Engineer: A tryptophan on a strand, with a valine and an arginine nearby, marks this site on a virulence factor domain-containing protein from Pseudomonadota. The binder is a nanobody, numbered sequentially along its chain.

Target: MEKVIVCWRDVPAQVIIKHRRKRATVELSERFQKAIDKAAMRAGKADSDAYMEDWCRRSSPHAGVGSLEDIAKNVADSIESDYSDDVLSKMVADVGYRVR

Starting nanobody: QVQLVESGGGLVQAGDSLRLSCAASGRTSSVYYMAWFRQAPGKEREFVAAISLSLGSTYYADSVRGRFTISKDNAKNTVNLRMNSLKSEDTAIYYCAAGSSLYTLLLQLNSENNYWGQGTQVTVSS

Backbone model:
Amino acid sequence: MEKVIVCWRDVPAQVIIKHRRKRATVELSERFQKAIDKAAMRAGKADSDAYMEDWCRRSSPHAGVGSLEDIAKNVADSIESDYSDDVLSKMVADVGYRVR
Amino acid sequence: QVQLVESGGGLVQAGDSLRLSCAASGRTSSVYYMAWFRQAPGKEREFVAAISLSLGSTYYADSVRGRFTISKDNAKNTVNLRMNSLKSEDTAIYYCAAGSSLYTLLLQLNSENNYWGQGTQVTVSS
Repeated sequence: MEKVIVCWRDVPAQVIIKHRRKRATVELSERFQKAIDKAAMRAGKADSDAYMEDWCRRSSPHAGVGSLEDIAKNVADSIESDYSDDVLSKMVADVGYRVR
Repeated sequence: QVQLVESGGGLVQAGDSLRLSCAASGRTSSVYYMAWFRQAPGKEREFVAAISLSLGSTYYADSVRGRFTISKDNAKNTVNLRMNSLKSEDTAIYYCAAGSSLYTLLLQLNSENNYWGQGTQVTVSS
């Protein structure tokens, strides 16, 4: 099955799990969208065309058990844990990039 | 569910100004963004402007930047579109949209997480 992370620059926004002809999607919490908005404003990308240029999808093979919804939620929960508010604040300061 | 009600459309002459309003009601706790789209006869629905309800960040299509202004009032769930220097190519049905993320509003228009109003007609005569 396939895991797709929708990001603005390095900031994740959405998790998609695809398997065969099915998919499950989980939106990350509001703090990710707020971080993206702040980063886009700092980068001078408040124009809709410029803003859209930095959206990307990061696909990788993924293994999991249970429903696609449970797998997507587990991936989203892991991202929520990995991206603390402090991490997101640093990413905003670096205009949407995770410098490490 | 979320209900969106547009108002303020009408018939105006080129060069005029017009103000559209959109009020959101219902289960609005997950509505973080509101936007305006428009659809002219024979064309696809196109993005016009969006605003973050929490941060006030604004986003505009190139075709309207400098002429249109999106704003929110203090009620948080009402947005306005002030349209200045109207042109005949601005003639369209204007739709209010709401959602939890700009990505779904701008790039996944058919997402079940997006809400749409019924639209209001704006007609600009030359």

Analyst: All structures and outcomes here are computed by comparing predicted interfaces, and none is measured. That tryptophan is the target's W55, which the binder reaches with CDR3. CDR1 and CDR2 face the target helix carrying K34 and D37. Each variant is compared with the reference, the best design so far.

Engineer: What happens to binding in the Y103Q variant?

Analyst: It is predicted to go down. The binder's Y103, in CDR3, rests against the target's V6, Q14 and W55 and hydrogen-bonds to R57. With glutamine, no reliable binding arrangement emerges, which suggests this patch needs the broad aromatic ring.

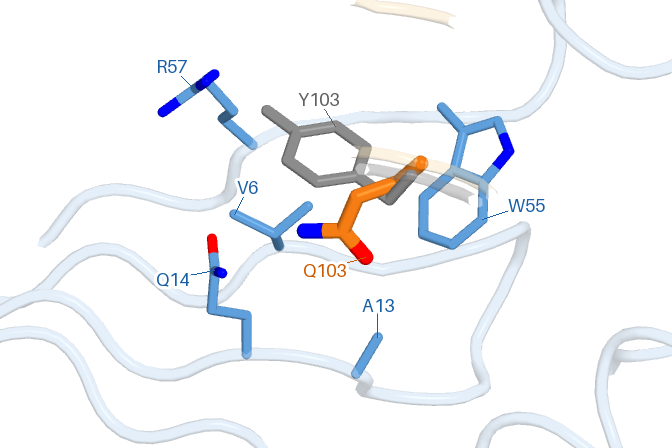
Y103Q near the target's V6, Q14, W55 and R57, with the old side chain gray, the new one orange and target residues blue. Throughout, dashed lines are the polar contacts of just the one model drawn; the discussion ignores those that don't recur across predictions.

Engineer: Describe how the L55N variant binds compared with the reference.

Analyst: More weakly, by prediction. The binder's L55, in CDR2, lies against the target's K34, D37 and K38, and with asparagine the placement becomes uncertain. Lysines have long hydrocarbon stems, which leucine probably covers better than a short polar group can.

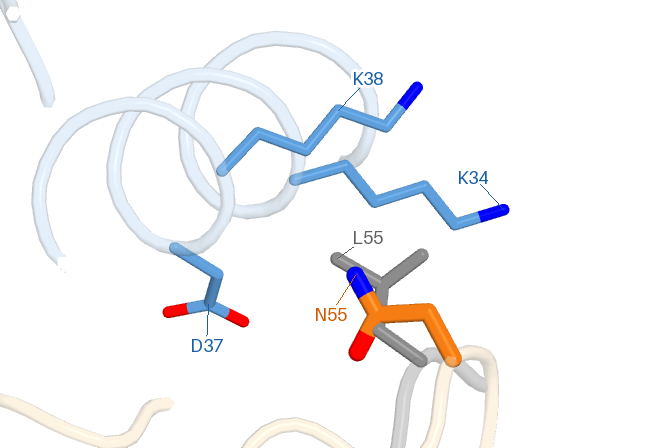
L55N beside the target's K34, D37 and K38.

Engineer: Does L106M give better affinity?

Analyst: Yes, better predicted affinity, and it becomes the reference. Both side chains at this CDR3 position touch the target's Y51 and M52. The partners are unchanged, so the contacts don't explain the gain, though flexible methionine may fit them more closely.

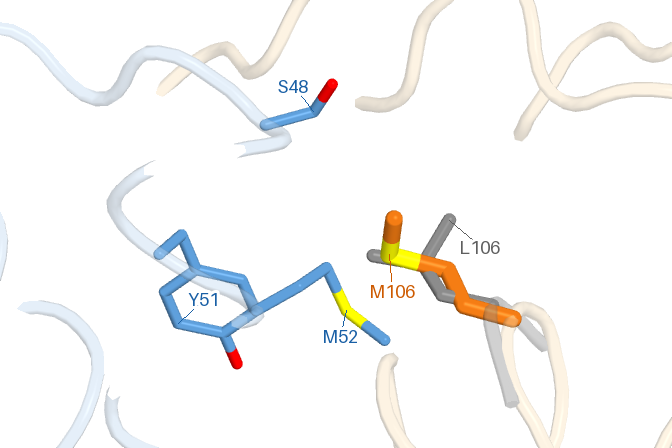
L106M with the target's S48, Y51 and M52.

Engineer: Is binding better after S52N, or not?

Analyst: Much better in the prediction, so it is carried forward with L106M. In CDR2, asparagine keeps serine's hydrogen bond to the target's D37 and also nestles against it. New hydrogen bonds join the binder's Y33 to Q33, its S54 to K34, and its Y60 backbone to that of A46. The binder's L55 loses D37, and its R65 loses a salt bridge to D47. The larger side chain seems to settle the surrounding polar network.

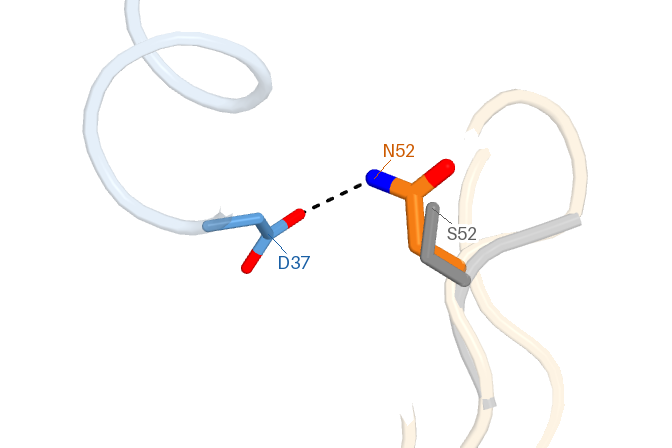
S52N next to the target's D37.

Engineer: Does the Y103R variant bind less well than the reference?

Analyst: Yes, it is expected to bind far less well. Arginine still reaches the target's V6 and W55 but loses M52, and tyrosine's hydrogen bond to R57 gives way to a probable repulsion between positive charges. The binder's S100 also loses its hydrogen bond to the target's E27.

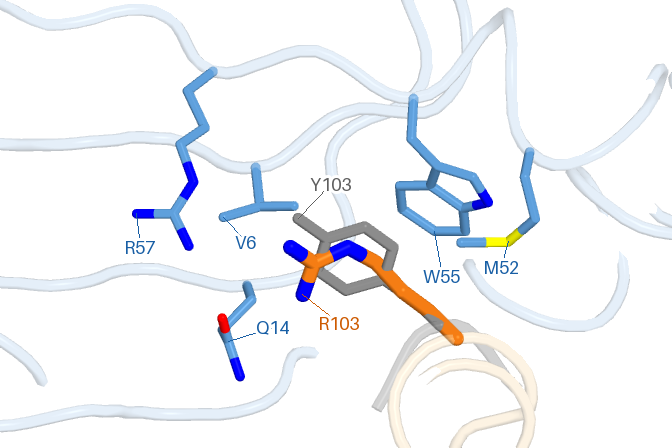
Y103R among the target's V6, Q14, M52, W55 and R57.

Engineer: Is Y103H likely to be harmful to binding?

Analyst: Yes, likely very harmful. The contacts with the target's V6, M52, W55 and R57 give way to an unreliable fit. Histidine is aromatic but smaller and more polar, so tyrosine's size and nonpolar face probably both matter.

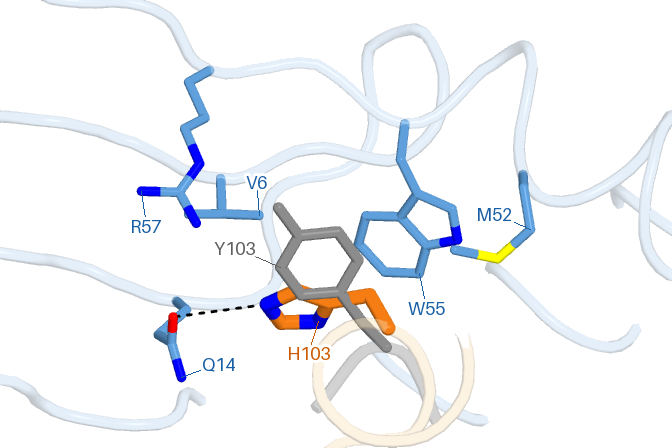
Y103H with the target's V6, Q14, M52, W55 and R57.

Engineer: What happens to binding with S101N?

Analyst: It likely falls sharply. This CDR3 serine only grazes the target's Q14, E27 and Q33. Asparagine presses against E27, and the binder's R65 regains contact with D47. Those additions don't explain the loss, but the loop may have little room here.

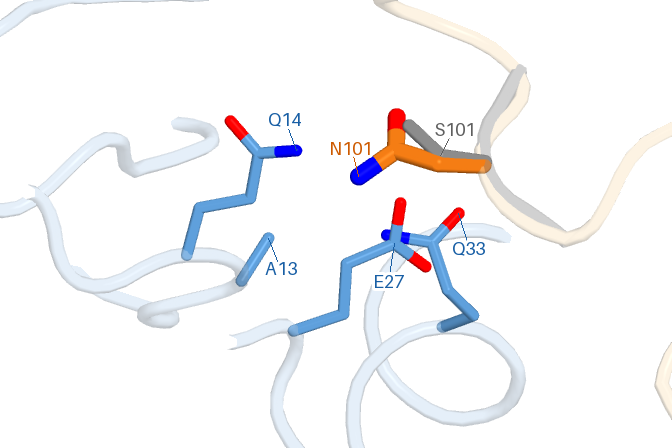
S101N near the target's A13, Q14, E27 and Q33.

Engineer: How does the L55Y variant compare with the reference?

Analyst: It is modelled as binding much more weakly. Tyrosine keeps leucine's contact with the target's K34 but loses K38, and the binder's S54 no longer hydrogen-bonds to K34. The ring may be the wrong shape to lie across both lysines.

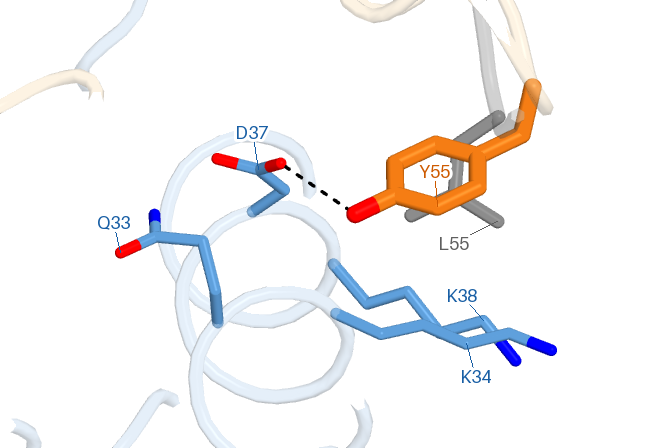
L55Y beside the target's Q33, K34, D37 and K38.

Engineer: Does L55D give better affinity?

Analyst: No, poorer predicted affinity. Although the target's K34 and K38 offer opposite charges, aspartate makes no lasting contact, and the binder sits differently. Taken with asparagine and tyrosine, this points to a preference for leucine's compact, nonpolar shape.

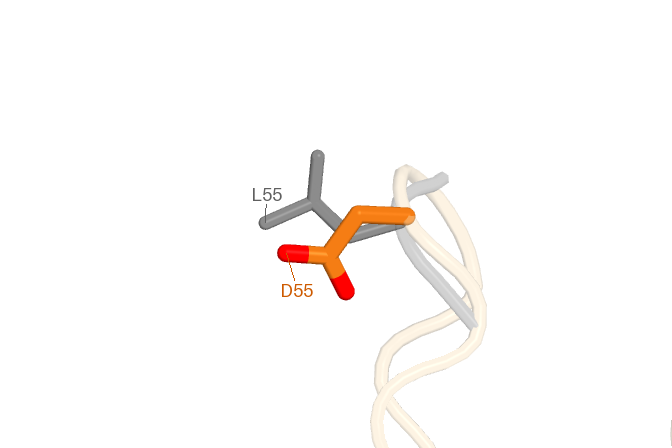
L55D, with the old binder laid onto the new pose and no target residue close enough to be drawn.

Engineer: Is binding better after L109E, or not?

Analyst: Better, yes, as computed, and it joins L106M and S52N in the reference. This CDR3 leucine has no consistent partner on the target, whereas glutamate forms a salt bridge with R57. It plausibly helps because it adds a charge pair without sacrificing a contact.

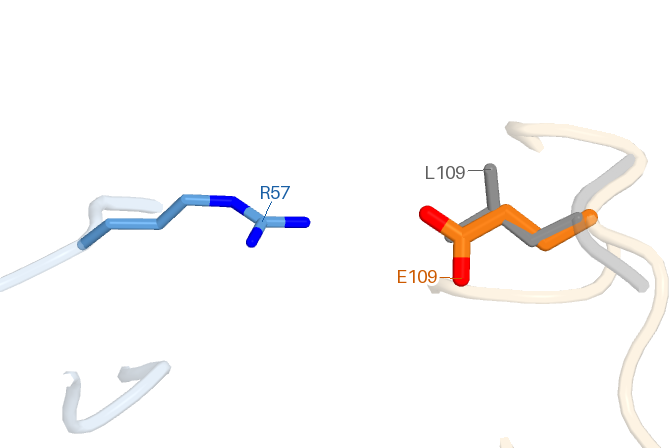
L109E with the target's R57.

Engineer: Does the S54D variant bind less well than the reference?

Analyst: Yes, less well in the prediction. This CDR2 position swaps a hydrogen bond to the target's K34 for a salt bridge. The binder's Y32 gains a hydrogen bond to E30, its L55 touches D37 and its Y59 touches K45. However, its Y33 loses Q33, and its N52 no longer sits snugly against D37. Those losses seem to outweigh the gains.

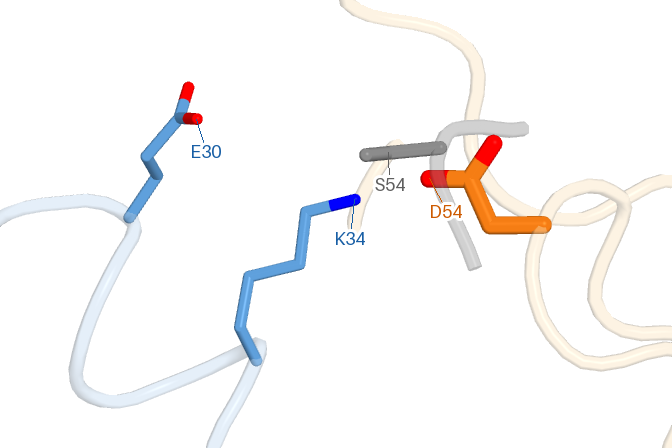
S54D near the target's E30 and K34.

Engineer: Is S101E likely to be harmful?

Analyst: Yes, likely severely. Serine's light contact with the target's Q14, E27 and Q33 gives way to a complex that cannot be placed dependably. Glutamate could repel E27, but neutral asparagine also fares badly, so size is the simpler shared explanation.

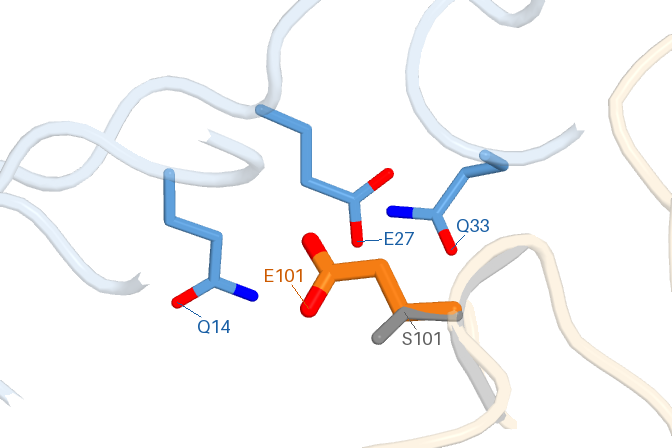
S101E, with the variant laid onto the earlier design's pose, near the target's Q14, E27 and Q33.

Engineer: What happens to binding in the T58P variant?

Analyst: It likely stays put, so the reference stands. Threonine and proline at this CDR2 position both just brush the target's M41 and A46, and the backbone apparently tolerates the ring.

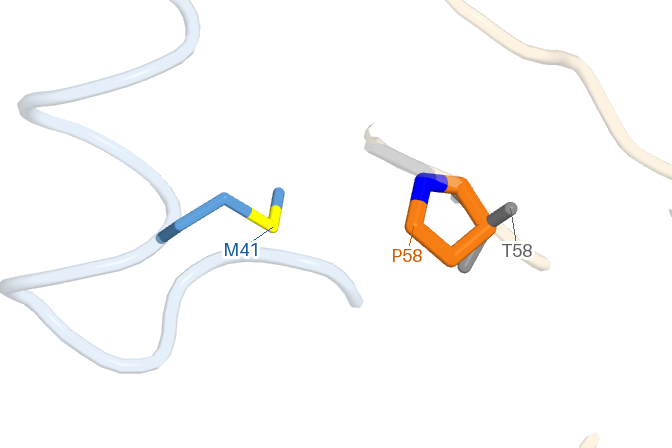
T58P near the target's M41.

Engineer: Describe how the T104Y variant binds.

Analyst: About as the reference does, by prediction, so it is not kept. This CDR3 threonine hardly meets the target's Q14, while tyrosine leans on it and forms a hydrogen bond. But the binder's E109 loses its salt bridge to R57, and its Y33 loses packing against Q33. The changes appear to cancel.

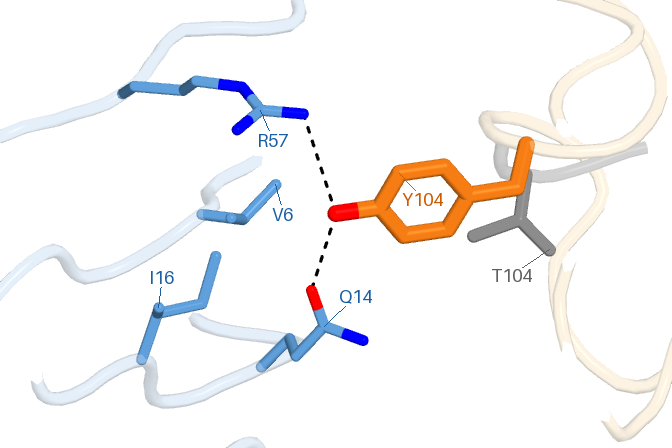
T104Y among the target's V6, Q14, I16 and R57.

Engineer: Does Y33R give better affinity?

Analyst: No, far poorer predicted affinity. This CDR1 tyrosine lies against the target's Q33 and D37 and hydrogen-bonds to both. Arginine makes salt bridges with E30 and D37, still touches Q33 and bonds to its backbone. Yet the binder's N52 and Y59 lose their packing against D37, and its S54 loses the bond to K34. The ring probably supports that cluster in a way arginine cannot.

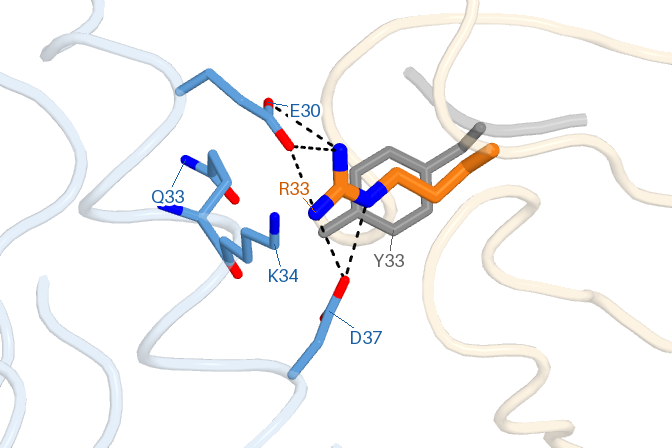
Y33R with the target's E30, Q33, K34 and D37.

Engineer: Is binding better after T104P, or not?

Analyst: Not better; it is predicted to be much worse, with no trustworthy arrangement. Threonine only skims the target's Q14 and tyrosine is tolerated here, so the likely cause is proline's constraint on the CDR3 backbone.

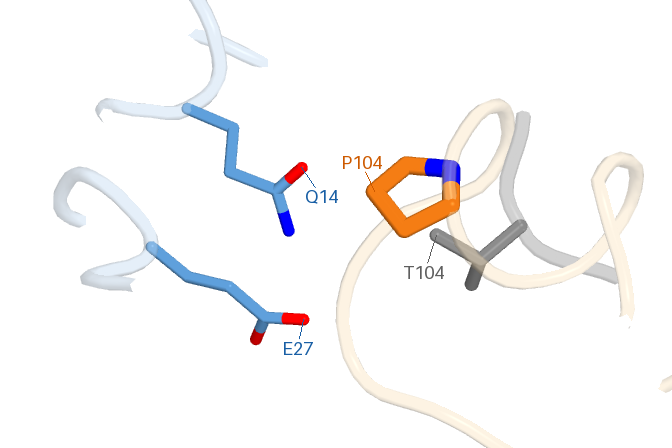
T104P near the target's Q14 and E27.

Engineer: Does the L102V variant bind less well than the reference?

Analyst: Yes, far less well, as modelled. This CDR3 leucine rests on the target's Y51, and with valine the docking becomes doubtful. Valine is shorter and branches closer to the backbone, so it may miss Y51 or distort the loop.

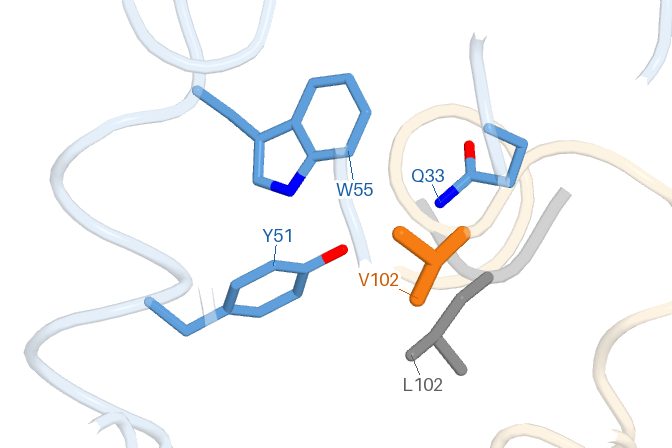
L102V with the target's Q33, Y51 and W55.

Engineer: Is T58V likely to be harmful?

Analyst: No, likely neutral, and the reference stays. Valine, like threonine, makes only glancing contact with the target's M41 and A46. As with proline, losing the hydroxyl seems to cost little.

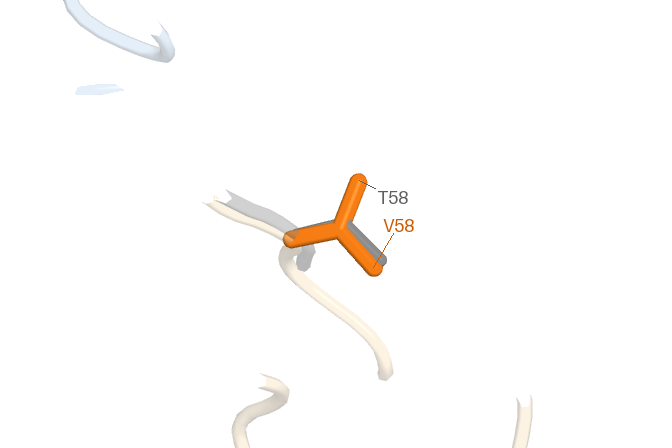
T58V, with no target residue close enough to be drawn.

Engineer: Which design comes out best overall?

Analyst: The one carrying S52N+L106M+L109E. It is predicted to bind far better than the starting nanobody, with a confidently modelled interface.

Final nanobody: QVQLVESGGGLVQAGDSLRLSCAASGRTSSVYYMAWFRQAPGKEREFVAAINLSLGSTYYADSVRGRFTISKDNAKNTVNLRMNSLKSEDTAIYYCAAGSSLYTLMLQENSENNYWGQGTQVTVSS

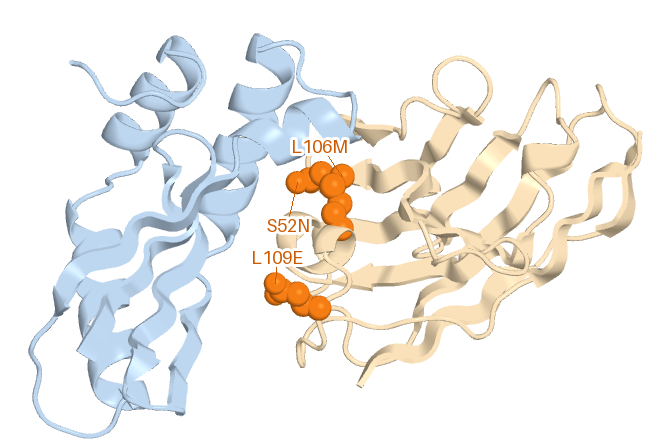
The whole final complex, with the target pale blue, the binder pale orange and the side chains that differ from the start as orange spheres.

Engineer: What does this target want from a binder?

Analyst: The predictions favor nonpolar cover from CDR3 over the target's V6, Y51, M52 and W55: tyrosine at binder position 103, leucine at 102 and methionine at 106. Glutamate at 109 complements the target's R57.

Around the target's Q33, K34 and D37, they favor neutral hydrogen-bonding side chains, namely the binder's Y33, N52, S54 and Y59, with leucine at 55 lying across K34 and K38. The binder's Y60 adds backbone hydrogen bonds to A46 and S48, while position 58 tolerates both substitutions tried.

They argue against replacing the binder's Y103 or L55, enlarging its S101, shortening its L102 or putting proline at 104. They also disfavor salt bridges that come at the expense of neighboring contacts, as at binder positions 33 and 54. The new charge they reward sits where the old side chain had no steady contact to lose.